# Fitting a nanobody to a polar site on putative odorant binding protein 28

How does a binder grip a surface that is largely content to face water? This site on putative odorant binding protein 28, from Endopterygota, is rich in charged and polar side chains, with few hydrophobic ones among its helices and glycine-containing loops. A nanobody has to follow that contour while compensating polar groups for the water they lose.

Target sequence: MKIFVIVALCAVAVYAEENEVLKQYERDCMTENGIDPTVQDPKNLTLEDGNCYYACYFKKFGIIKEDGSYDVAAIKEKYSKPNSVEAVQKKLDEITQTYCQDKVGNHCNLAACLSKISKEQWKI

Starting nanobody (VHH): QVQLVESGGGLVQAGGSLRLSCAASGFTSPIYAMAWYRQAPGKEREWVAAIIVSSGSTKYADSVKGRFTISRDNAKNTVYLQMNSLKPEDTAVYYCYVYSRGSYWGQGTQVTVSA

Computed backbone of the complex, before any changes:
């Protein structure tokens, strides 16, 4: 079984096309974060530094807790069942430290950075 | 066992200064970044400043650049926020934030700036 939560971070817009609830999450998070959903397409966003669109979306999607931290147990259960919680945590740490280490001081910038990491790089 | 203890908040007149501290203890993984956020009544929590531990690099929200300085005591896992030229709009609960293996938040310290 593939690691869907890791792939899902990269393919957030694809899920939204197939699910009306996820489309509403996109609209709500765009509106909450100063992005006009009638003007911009969630598949092709250009975000200002510090914009919290992806942190908002990941929270509604169920992989970020209310405090902005990643819910690795939920990620494992929803999208990566064959892998242990420790393996999922290790991959998240590896990706964060390799590609997003200058973003870890701002949880919204970290979410935006992680959303751009390719499917291949997320594979366990 | 992870603890983030904020201090240094209080009431100050506009134009005044305060220095916030946050002491971090109980971490079993390295601390990679320390930061401050704030939340004014009726508003969303907003990022204020961060320091990246490995490089010492600092970043600031535009609203505080030139007035606030984030710094860290290398020996103590303590982050500071020196807040100068305070304005009434700086009134908020200030939260310490640490990134290690995940995100950690303090319980906050109140800063009130009177006109």
């Amino acid at each position: 079984m593939k690691i869907f939560v890791i792939v899902a971070l990269c393919a957030v817009a694809v899920y939204a096309e197939e699910n009306e609830v996820l489309k509403q999450y996109e609209r709500d998070c765009m509106t909450e974060n100063g992005i006009d959903p009638t003007v911009q397409d969630p598949k092709n966003l250009t975000l200002e530094d510090g914009n919290c669109y992806y942190a908002c979306y990941f929270k509604k999607f169920g992989i970020i807790k209310e405090d902005g931290s990643y819910d690795v147990a939920a990620i494992k259960e929803k999208y990566s069942k064959p892998n242990s919680v420790e393996a999922v945590q290790k991959k998240l740490d590896e990706i964060t430290q390799t590609y997003c280490q200058d973003k870890v001081g701002n949880h919204c910038n970290l979410a935006a950075c992680l959303s751009k990491i390719s499917k291949e790089q997320w594979k366990i | 066992q992870v603890q983030l203890v904020e201090s240094g908040g209080g009431l100050v007149q506009a134009g005044g200064s305060l220095r916030l501290s946050c002491a971090a203890s109980g971490f079993t993984s390295p601390i990679y970044a320390m930061a401050w956020y704030r939340q004014a009544p009726g508003k969303e929590r907003e990022w204020v400043a961060a320091i990246i531990v490995s490089s010492g690099s600092t970043k600031y929200a535009d609203s505080v650049k030139g007035r606030f300085t984030i710094s860290r005591d290398n020996a103590k896992n303590t982050v500071y926020l020196q807040m100068n030229s305070l304005k009434p709009e700086d009134t908020a609960v200030y939260y310490c934030y640490v990134y290690s293996r995940g995100s950690y938040w303090g319980q906050g310290t109140q800063v009130t700036v009177s006109a």

The structures here are computed, so every effect on binding is a prediction rather than a measurement. Residues are numbered sequentially along each chain, not by an antibody scheme, and all mutations are in the binder.

## Trial 1: p.Arg101Tyr

With p.Arg101Tyr in CDR3, the nanobody is predicted to bind far worse than the starting design. Arg101 forms salt bridges with target Glu86 and Asp93 and rests against Gln89. The variant cannot be placed reliably, plausibly because a neutral ring replaces neither the charge nor the reach of arginine. The start remains the running best.

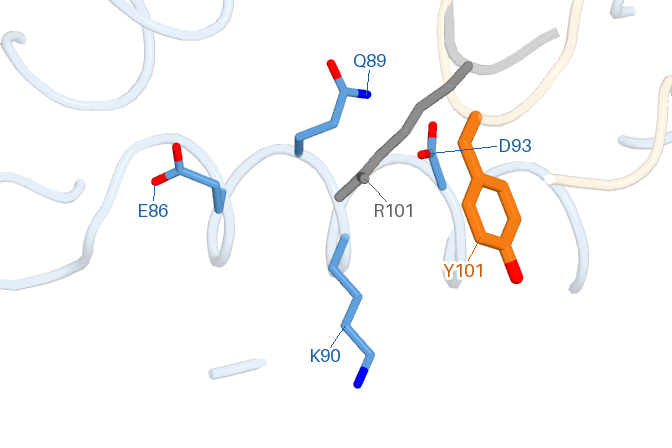
The p.Arg101Tyr site, with the old side chain gray, the new one orange, and target Glu86, Gln89, Lys90 and Asp93 blue. Each close-up shows one of several predicted models, with close polar atoms joined by dashes; only those that persist from model to model count as bonds in the text.

## Trial 2: p.Ala33Gly and p.Gly102Arg

Together, p.Ala33Gly in CDR1 and p.Gly102Arg in CDR3 are predicted to boost binding. Ala33 leans on target Val104, which Gly33 only grazes. Position 102, previously without a steady partner, now puts arginine near target Lys65, a pairing of like charges that hardly explains the gain.

Elsewhere, binder Ala35 meets target Gly105, binder Lys59 hydrogen bonds to the backbone of target Asp102, and the backbone of binder Ser103 bonds to target Ser69. Losing a methyl group may let the surfaces settle together, but neither mutation can be credited alone. Both are carried forward.

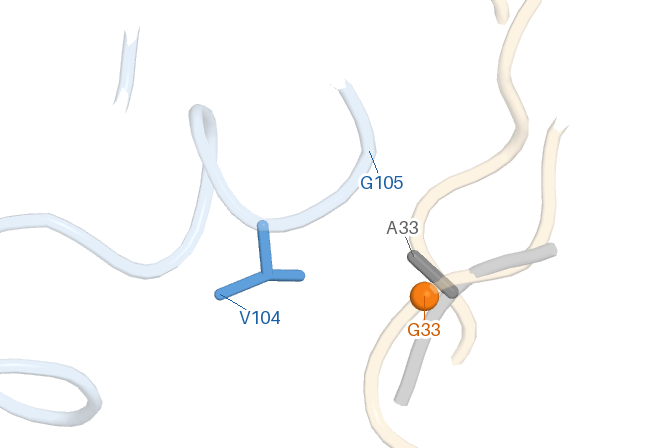
The p.Ala33Gly site beside target Val104 and Gly105.

## Trial 3: p.Tyr99Gly

The CDR3 mutation p.Tyr99Gly makes a poorer predicted binder than the running best. Tyr99 covers target Thr96, Val104 and Leu110, a small, mostly nonpolar patch. Glycine keeps no consistent contact and the nanobody sits differently, suggesting that the ring helps set its orientation. Tyr99 stays.

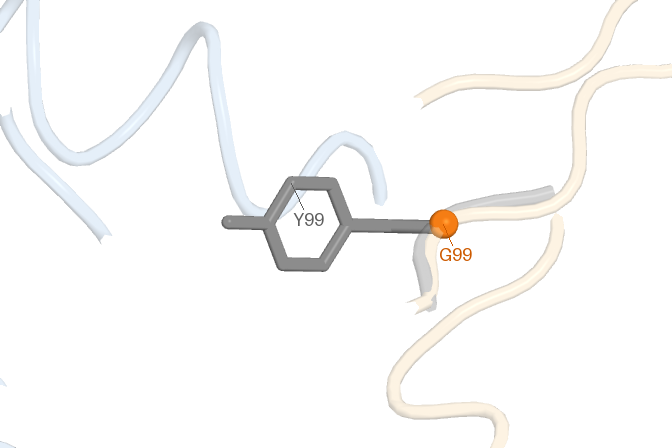
The p.Tyr99Gly site, with the old binder laid onto the new pose and no target residue near enough to draw.

## Trial 4: p.Tyr99Arg

At the same position, p.Tyr99Arg is predicted to diminish binding sharply. No dependable complex emerges. Arginine has ample length, but it would bring a charge to target Val104 and Leu110, which probably suit an aromatic face better. The running best is unchanged.

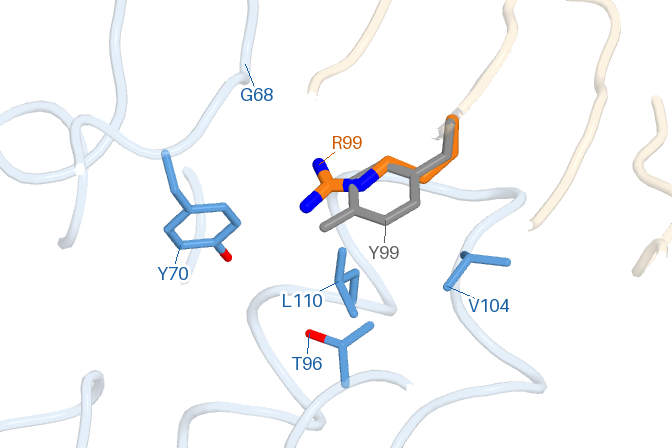
The p.Tyr99Arg variant on the earlier pose, near target Thr96, Val104 and Leu110.

## Trial 5: p.Ser103Leu

Further along CDR3, p.Ser103Leu gives a better predicted binder and is kept. The backbone hydrogen bond to target Ser69 survives, while leucine adds packing against target Gly68, Ser69 and His107. It seems to cover surface that serine is too small to reach.

The neighbours adjust too. Binder Tyr97 gains hydrogen bonds to the target backbone at Val104 and His107 and contact with Asn106, while binder Tyr37 gives up a hydrogen bond to target His107.

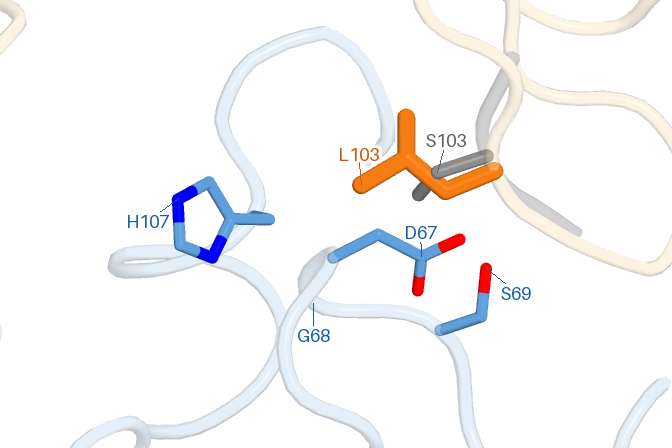
The p.Ser103Leu site with target Asp67, Gly68, Ser69 and His107.

## Trial 6: p.Ala35Asn and p.Arg101Tyr

Combining p.Ala35Asn in CDR1 with p.Arg101Tyr leaves the nanobody much less likely to bind, by the model. Its placement becomes uncertain. Asparagine may crowd target Gly105, where alanine fits, and tyrosine forfeits the salt bridges to target Glu86 and Asp93. Since p.Arg101Tyr fares badly alone, this says little about Asn35. Neither is kept.

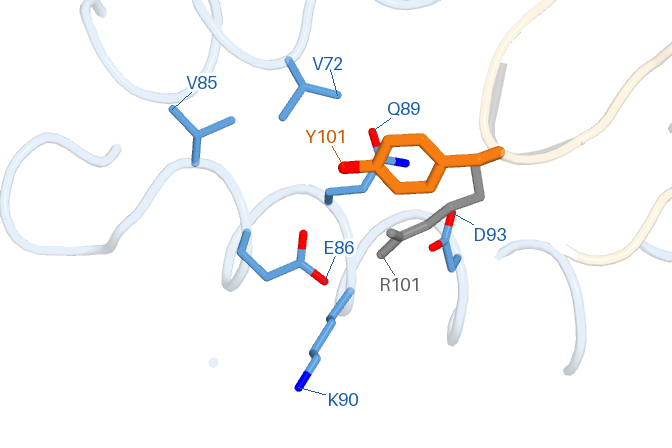
The p.Arg101Tyr site, overlaid on the earlier pose, with target Glu86, Gln89 and Asp93.

## Trial 7: p.Ile52Tyr and p.Tyr97Trp

The variant with p.Ile52Tyr in CDR2 and p.Tyr97Trp in CDR3 is predicted to bind far worse. In the running best, Ile52 touches target Asp102, and Tyr97 lies along target Val104 to His107, hydrogen bonding to the backbone. Both replacements add bulk, and tryptophan lacks the phenolic hydroxyl. Either could explain the absence of a convincing fit, and both are dropped.

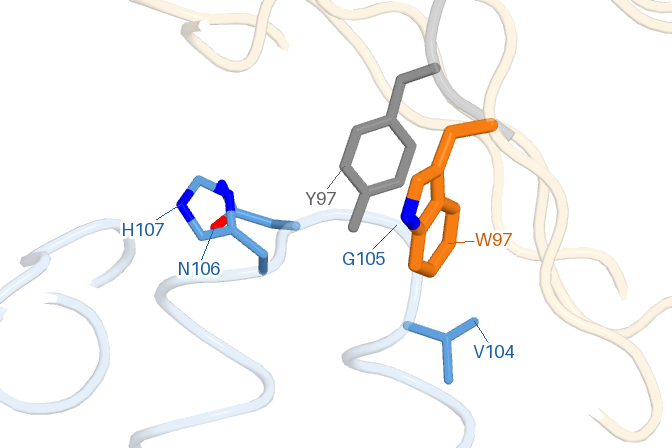
The p.Tyr97Trp site along target Val104, Gly105, Asn106 and His107.

## Trial 8: p.Gly33Met

In CDR1, p.Gly33Met yields a much poorer predicted binder. Gly33 only brushes target Val104, which might look like a gap worth filling. Yet with methionine the model finds no trustworthy arrangement, so there is probably too little room for a long side chain. Glycine stays.

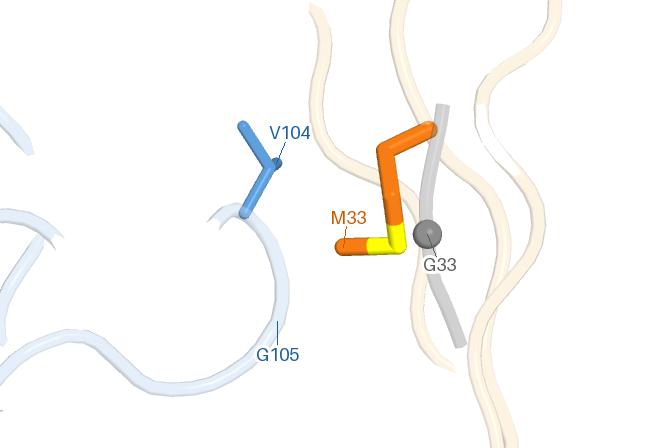
The p.Gly33Met site next to target Val104 and Gly105.

## Trial 9: p.Tyr99Asn

The mutation p.Tyr99Asn is predicted to diminish binding greatly and is set aside. The complex is no longer well defined. A short polar amide presumably cannot span target Thr96, Val104 and Leu110 as the ring does, and it is costly to bury against hydrocarbon.

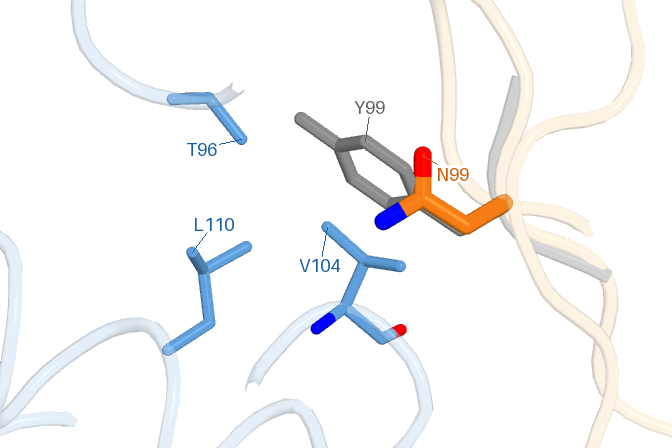
The p.Tyr99Asn variant on the earlier pose, facing target Thr96, Val104 and Leu110.

## Trial 10: p.Tyr99Trp and p.Leu103Ile

By the model, p.Tyr99Trp with p.Leu103Ile makes binding far less likely. Both preserve chemical class but alter shape: a larger ring at the patch around target Val104, and an earlier branch point beside target Gly68 and Ser69. With no reliable structure, this trial alone cannot separate their effects. The pair is discarded.

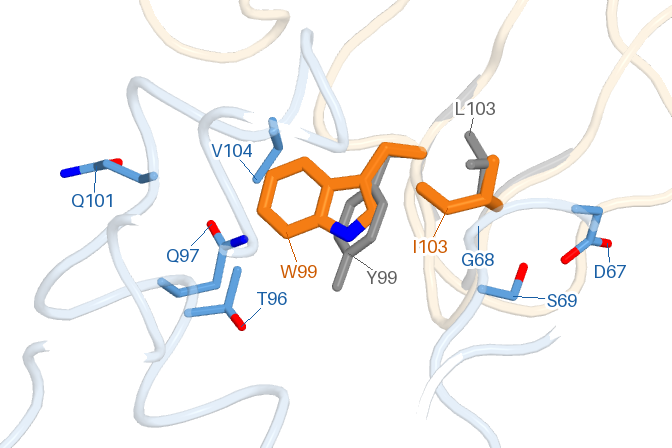
The p.Tyr99Trp and p.Leu103Ile sites on the earlier pose, with target Gly68, Ser69, Thr96 and Val104.

## Trial 11: p.Tyr32Arg and p.Leu103Ser

A far poorer predicted binder results from p.Tyr32Arg in CDR1 plus p.Leu103Ser. The first removes the ring lying against target Gln97, and the second surrenders leucine's packing around target Gly68, Ser69 and His107. The variant's position is unresolved. Trial 5 suggests that the return to serine contributes, though arginine's share is unknown. Neither carries forward.

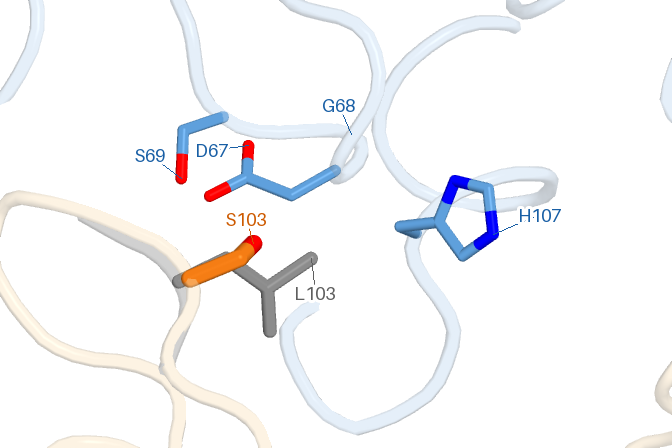
The p.Leu103Ser site, superimposed on the earlier pose, with target Asp67, Gly68, Ser69 and His107.

## Trial 12: p.Ile52Arg

With p.Ile52Arg, the design is predicted to bind much worse. Ile52 sits against target Asp102, so a salt bridge might seem available, but no credible complex appears. Arginine may be too long for the space, or be repelled by nearby target Lys103. Isoleucine is retained.

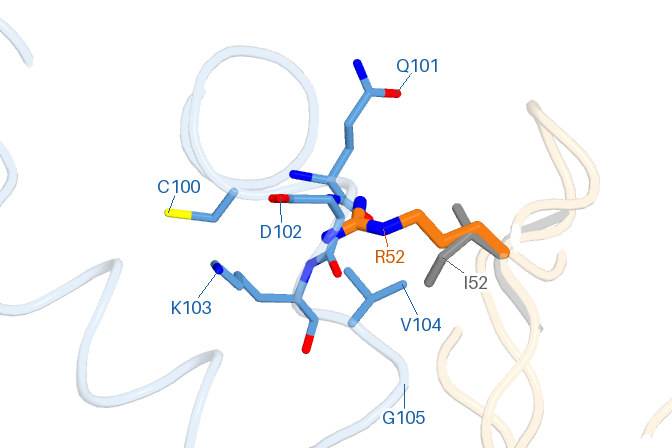
The p.Ile52Arg variant on the earlier pose, near target Gln101, Asp102, Lys103 and Val104.

## Trial 13: p.Leu103Ile

On its own, p.Leu103Ile is predicted to boost binding, and it joins the running best. Isoleucine keeps the contact with target Gly68 and the backbone bond to Ser69, but no longer packs against Ser69 or His107. Binder Tyr97 also loses packing on target Asn106 and His107, and its bond to the His107 backbone.

These losses do not explain the improvement, although a beta-branched residue might steady the local backbone. The result does point to Trp99 as the likely liability in trial 10.

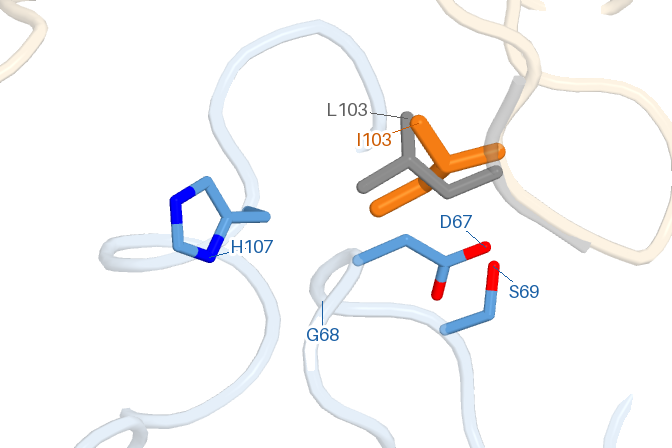
The p.Leu103Ile site beside target Asp67, Gly68, Ser69 and His107.

## Trial 14: p.Arg102Tyr

Next door, p.Arg102Tyr makes a poorer predicted binder. In the running best, Arg102 now forms a salt bridge with target Asp67. Tyrosine loses this and merely skims target Ser69 and Gln89, while binder Arg101 stops packing against target Asp93. The charge pair appears useful, and Arg102 stays.

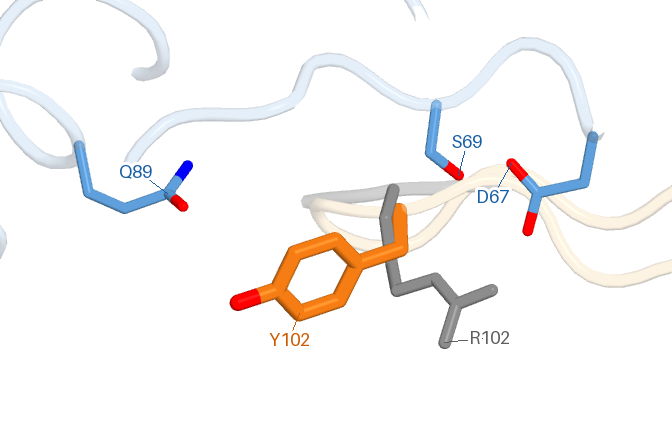
The p.Arg102Tyr site with target Asp67, Ser69 and Gln89.

## Trial 15: p.Tyr97Gln

The p.Tyr97Gln variant is much less likely to bind, by the model. Tyr97 hydrogen bonds to the backbone of target Val104 and lies against Gly105. Glutamine can hydrogen bond too, but gives no settled binding mode, perhaps because it lacks a rigid ring to position its polar group. The running best stands.

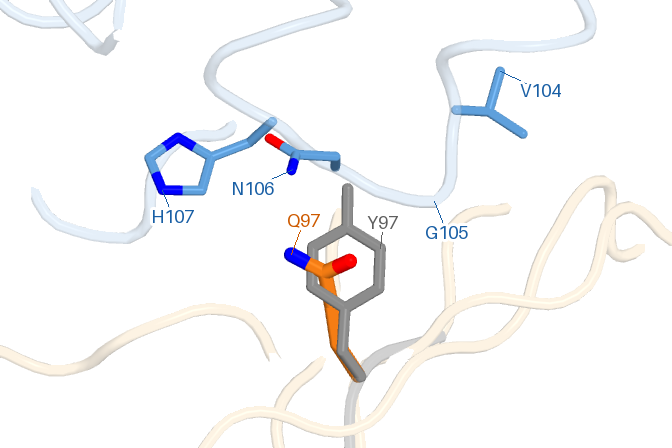
The p.Tyr97Gln variant on the earlier pose, along target Val104 to His107.

## Trial 16: p.Tyr32Lys and p.Ile52Pro

Introducing p.Tyr32Lys and p.Ile52Pro together is predicted to diminish binding severely. Lysine replaces the aromatic surface against target Gln97. Proline replaces the side chain touching target Asp102 and may distort CDR2. The modelled complex is too uncertain to apportion the loss, and neither is adopted.

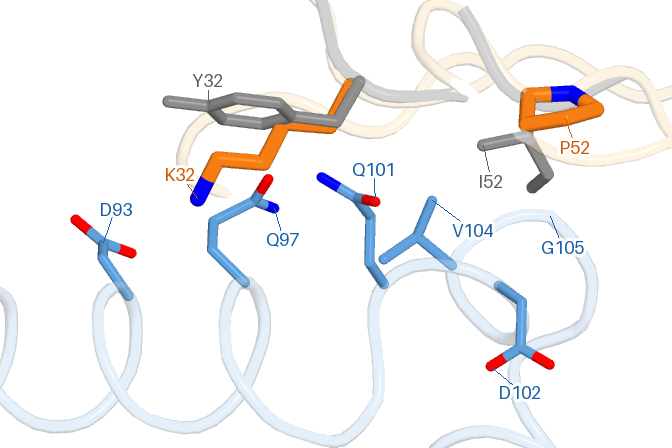
The p.Tyr32Lys and p.Ile52Pro sites on the earlier pose, with target Gln97, Gln101 and Asp102.

## Trial 17: p.Tyr97Asn

With p.Tyr97Asn, the nanobody is a far poorer predicted binder. Asparagine is shorter still than glutamine and likewise leaves the docking in doubt. Probably neither amide can both cover target Gly105 and reach the Val104 backbone. Tyr97 remains.

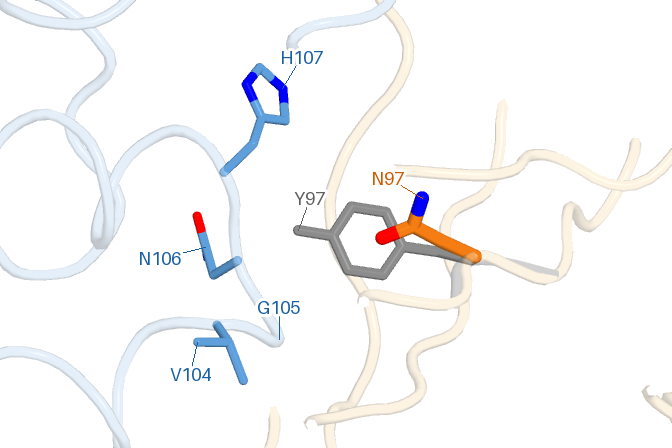
The p.Tyr97Asn variant on the earlier pose, beside target Val104, Gly105, Asn106 and His107.

## Trial 18: p.Gly33Asp and p.Arg101Lys

The design carrying p.Gly33Asp and p.Arg101Lys is predicted to bind far worse and is not kept. Aspartate would put bulk and charge beside target Val104. Lysine stays positive but lacks the flat guanidinium group of the arginine that meets target Gln89 and Asp93. No clear fit emerges, and either mutation could be responsible.

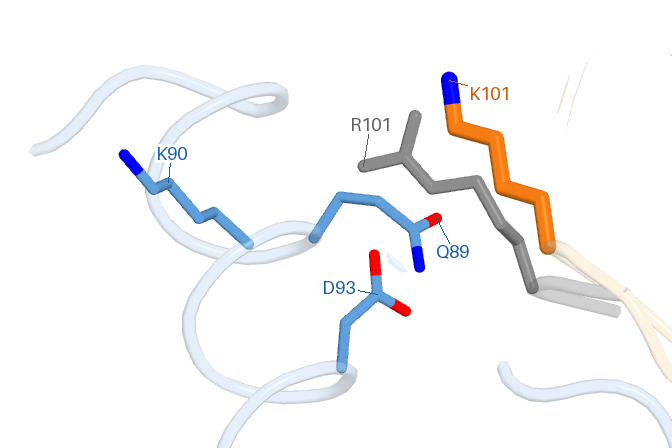
The p.Arg101Lys site, overlaid on the earlier pose, with target Gln89, Lys90 and Asp93.

## The final design: p.Ala33Gly, p.Gly102Arg and p.Ser103Ile

The overall best is the design from trial 13. It is predicted to bind far better than the start, and its interface is modelled with confidence.

Final sequence: QVQLVESGGGLVQAGGSLRLSCAASGFTSPIYGMAWYRQAPGKEREWVAAIIVSSGSTKYADSVKGRFTISRDNAKNTVYLQMNSLKPEDTAVYYCYVYSRRIYWGQGTQVTVSA

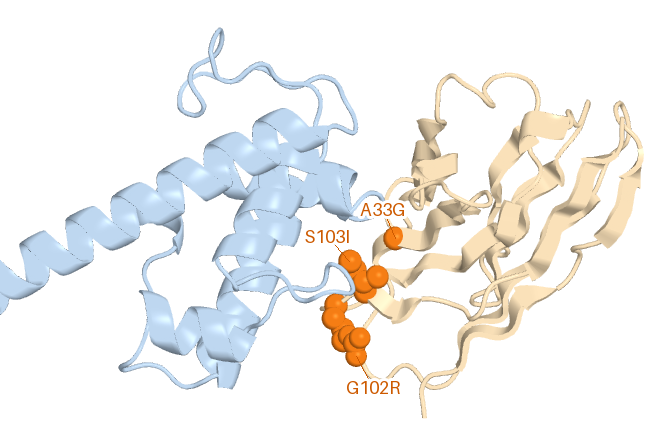
The whole final complex, with the target pale blue, the binder pale orange, and side chains that differ from the start as orange spheres.

## What this target wants from a binder

The predictions favor an interface centred on CDR3. They prefer tyrosine at binder position 99, covering target Thr96, Val104 and Leu110, and at 97, bonding to the target backbone. Arginines at 101 and 102 pair with target Asp93 and Asp67 respectively. At 103, a branched hydrophobic residue suits target Gly68, with isoleucine ahead of leucine and leucine ahead of serine.

Around this core, the favored design keeps binder positions 33 and 35 small, with Tyr32 against target Gln97 and Ile52 against target Asp102. The binder's framework residues Tyr37, Trp47 and Trp105 hydrogen bond to the target backbone, although no trial tests them.

The predictions argue against trading either central tyrosine for an amide, putting glycine or arginine at 99, replacing the CDR3 arginines with tyrosine, or adding long side chains at 33 or 52. A nearby acid alone does not justify a positive charge: in these models, the side chain apparently has to fit the space as well.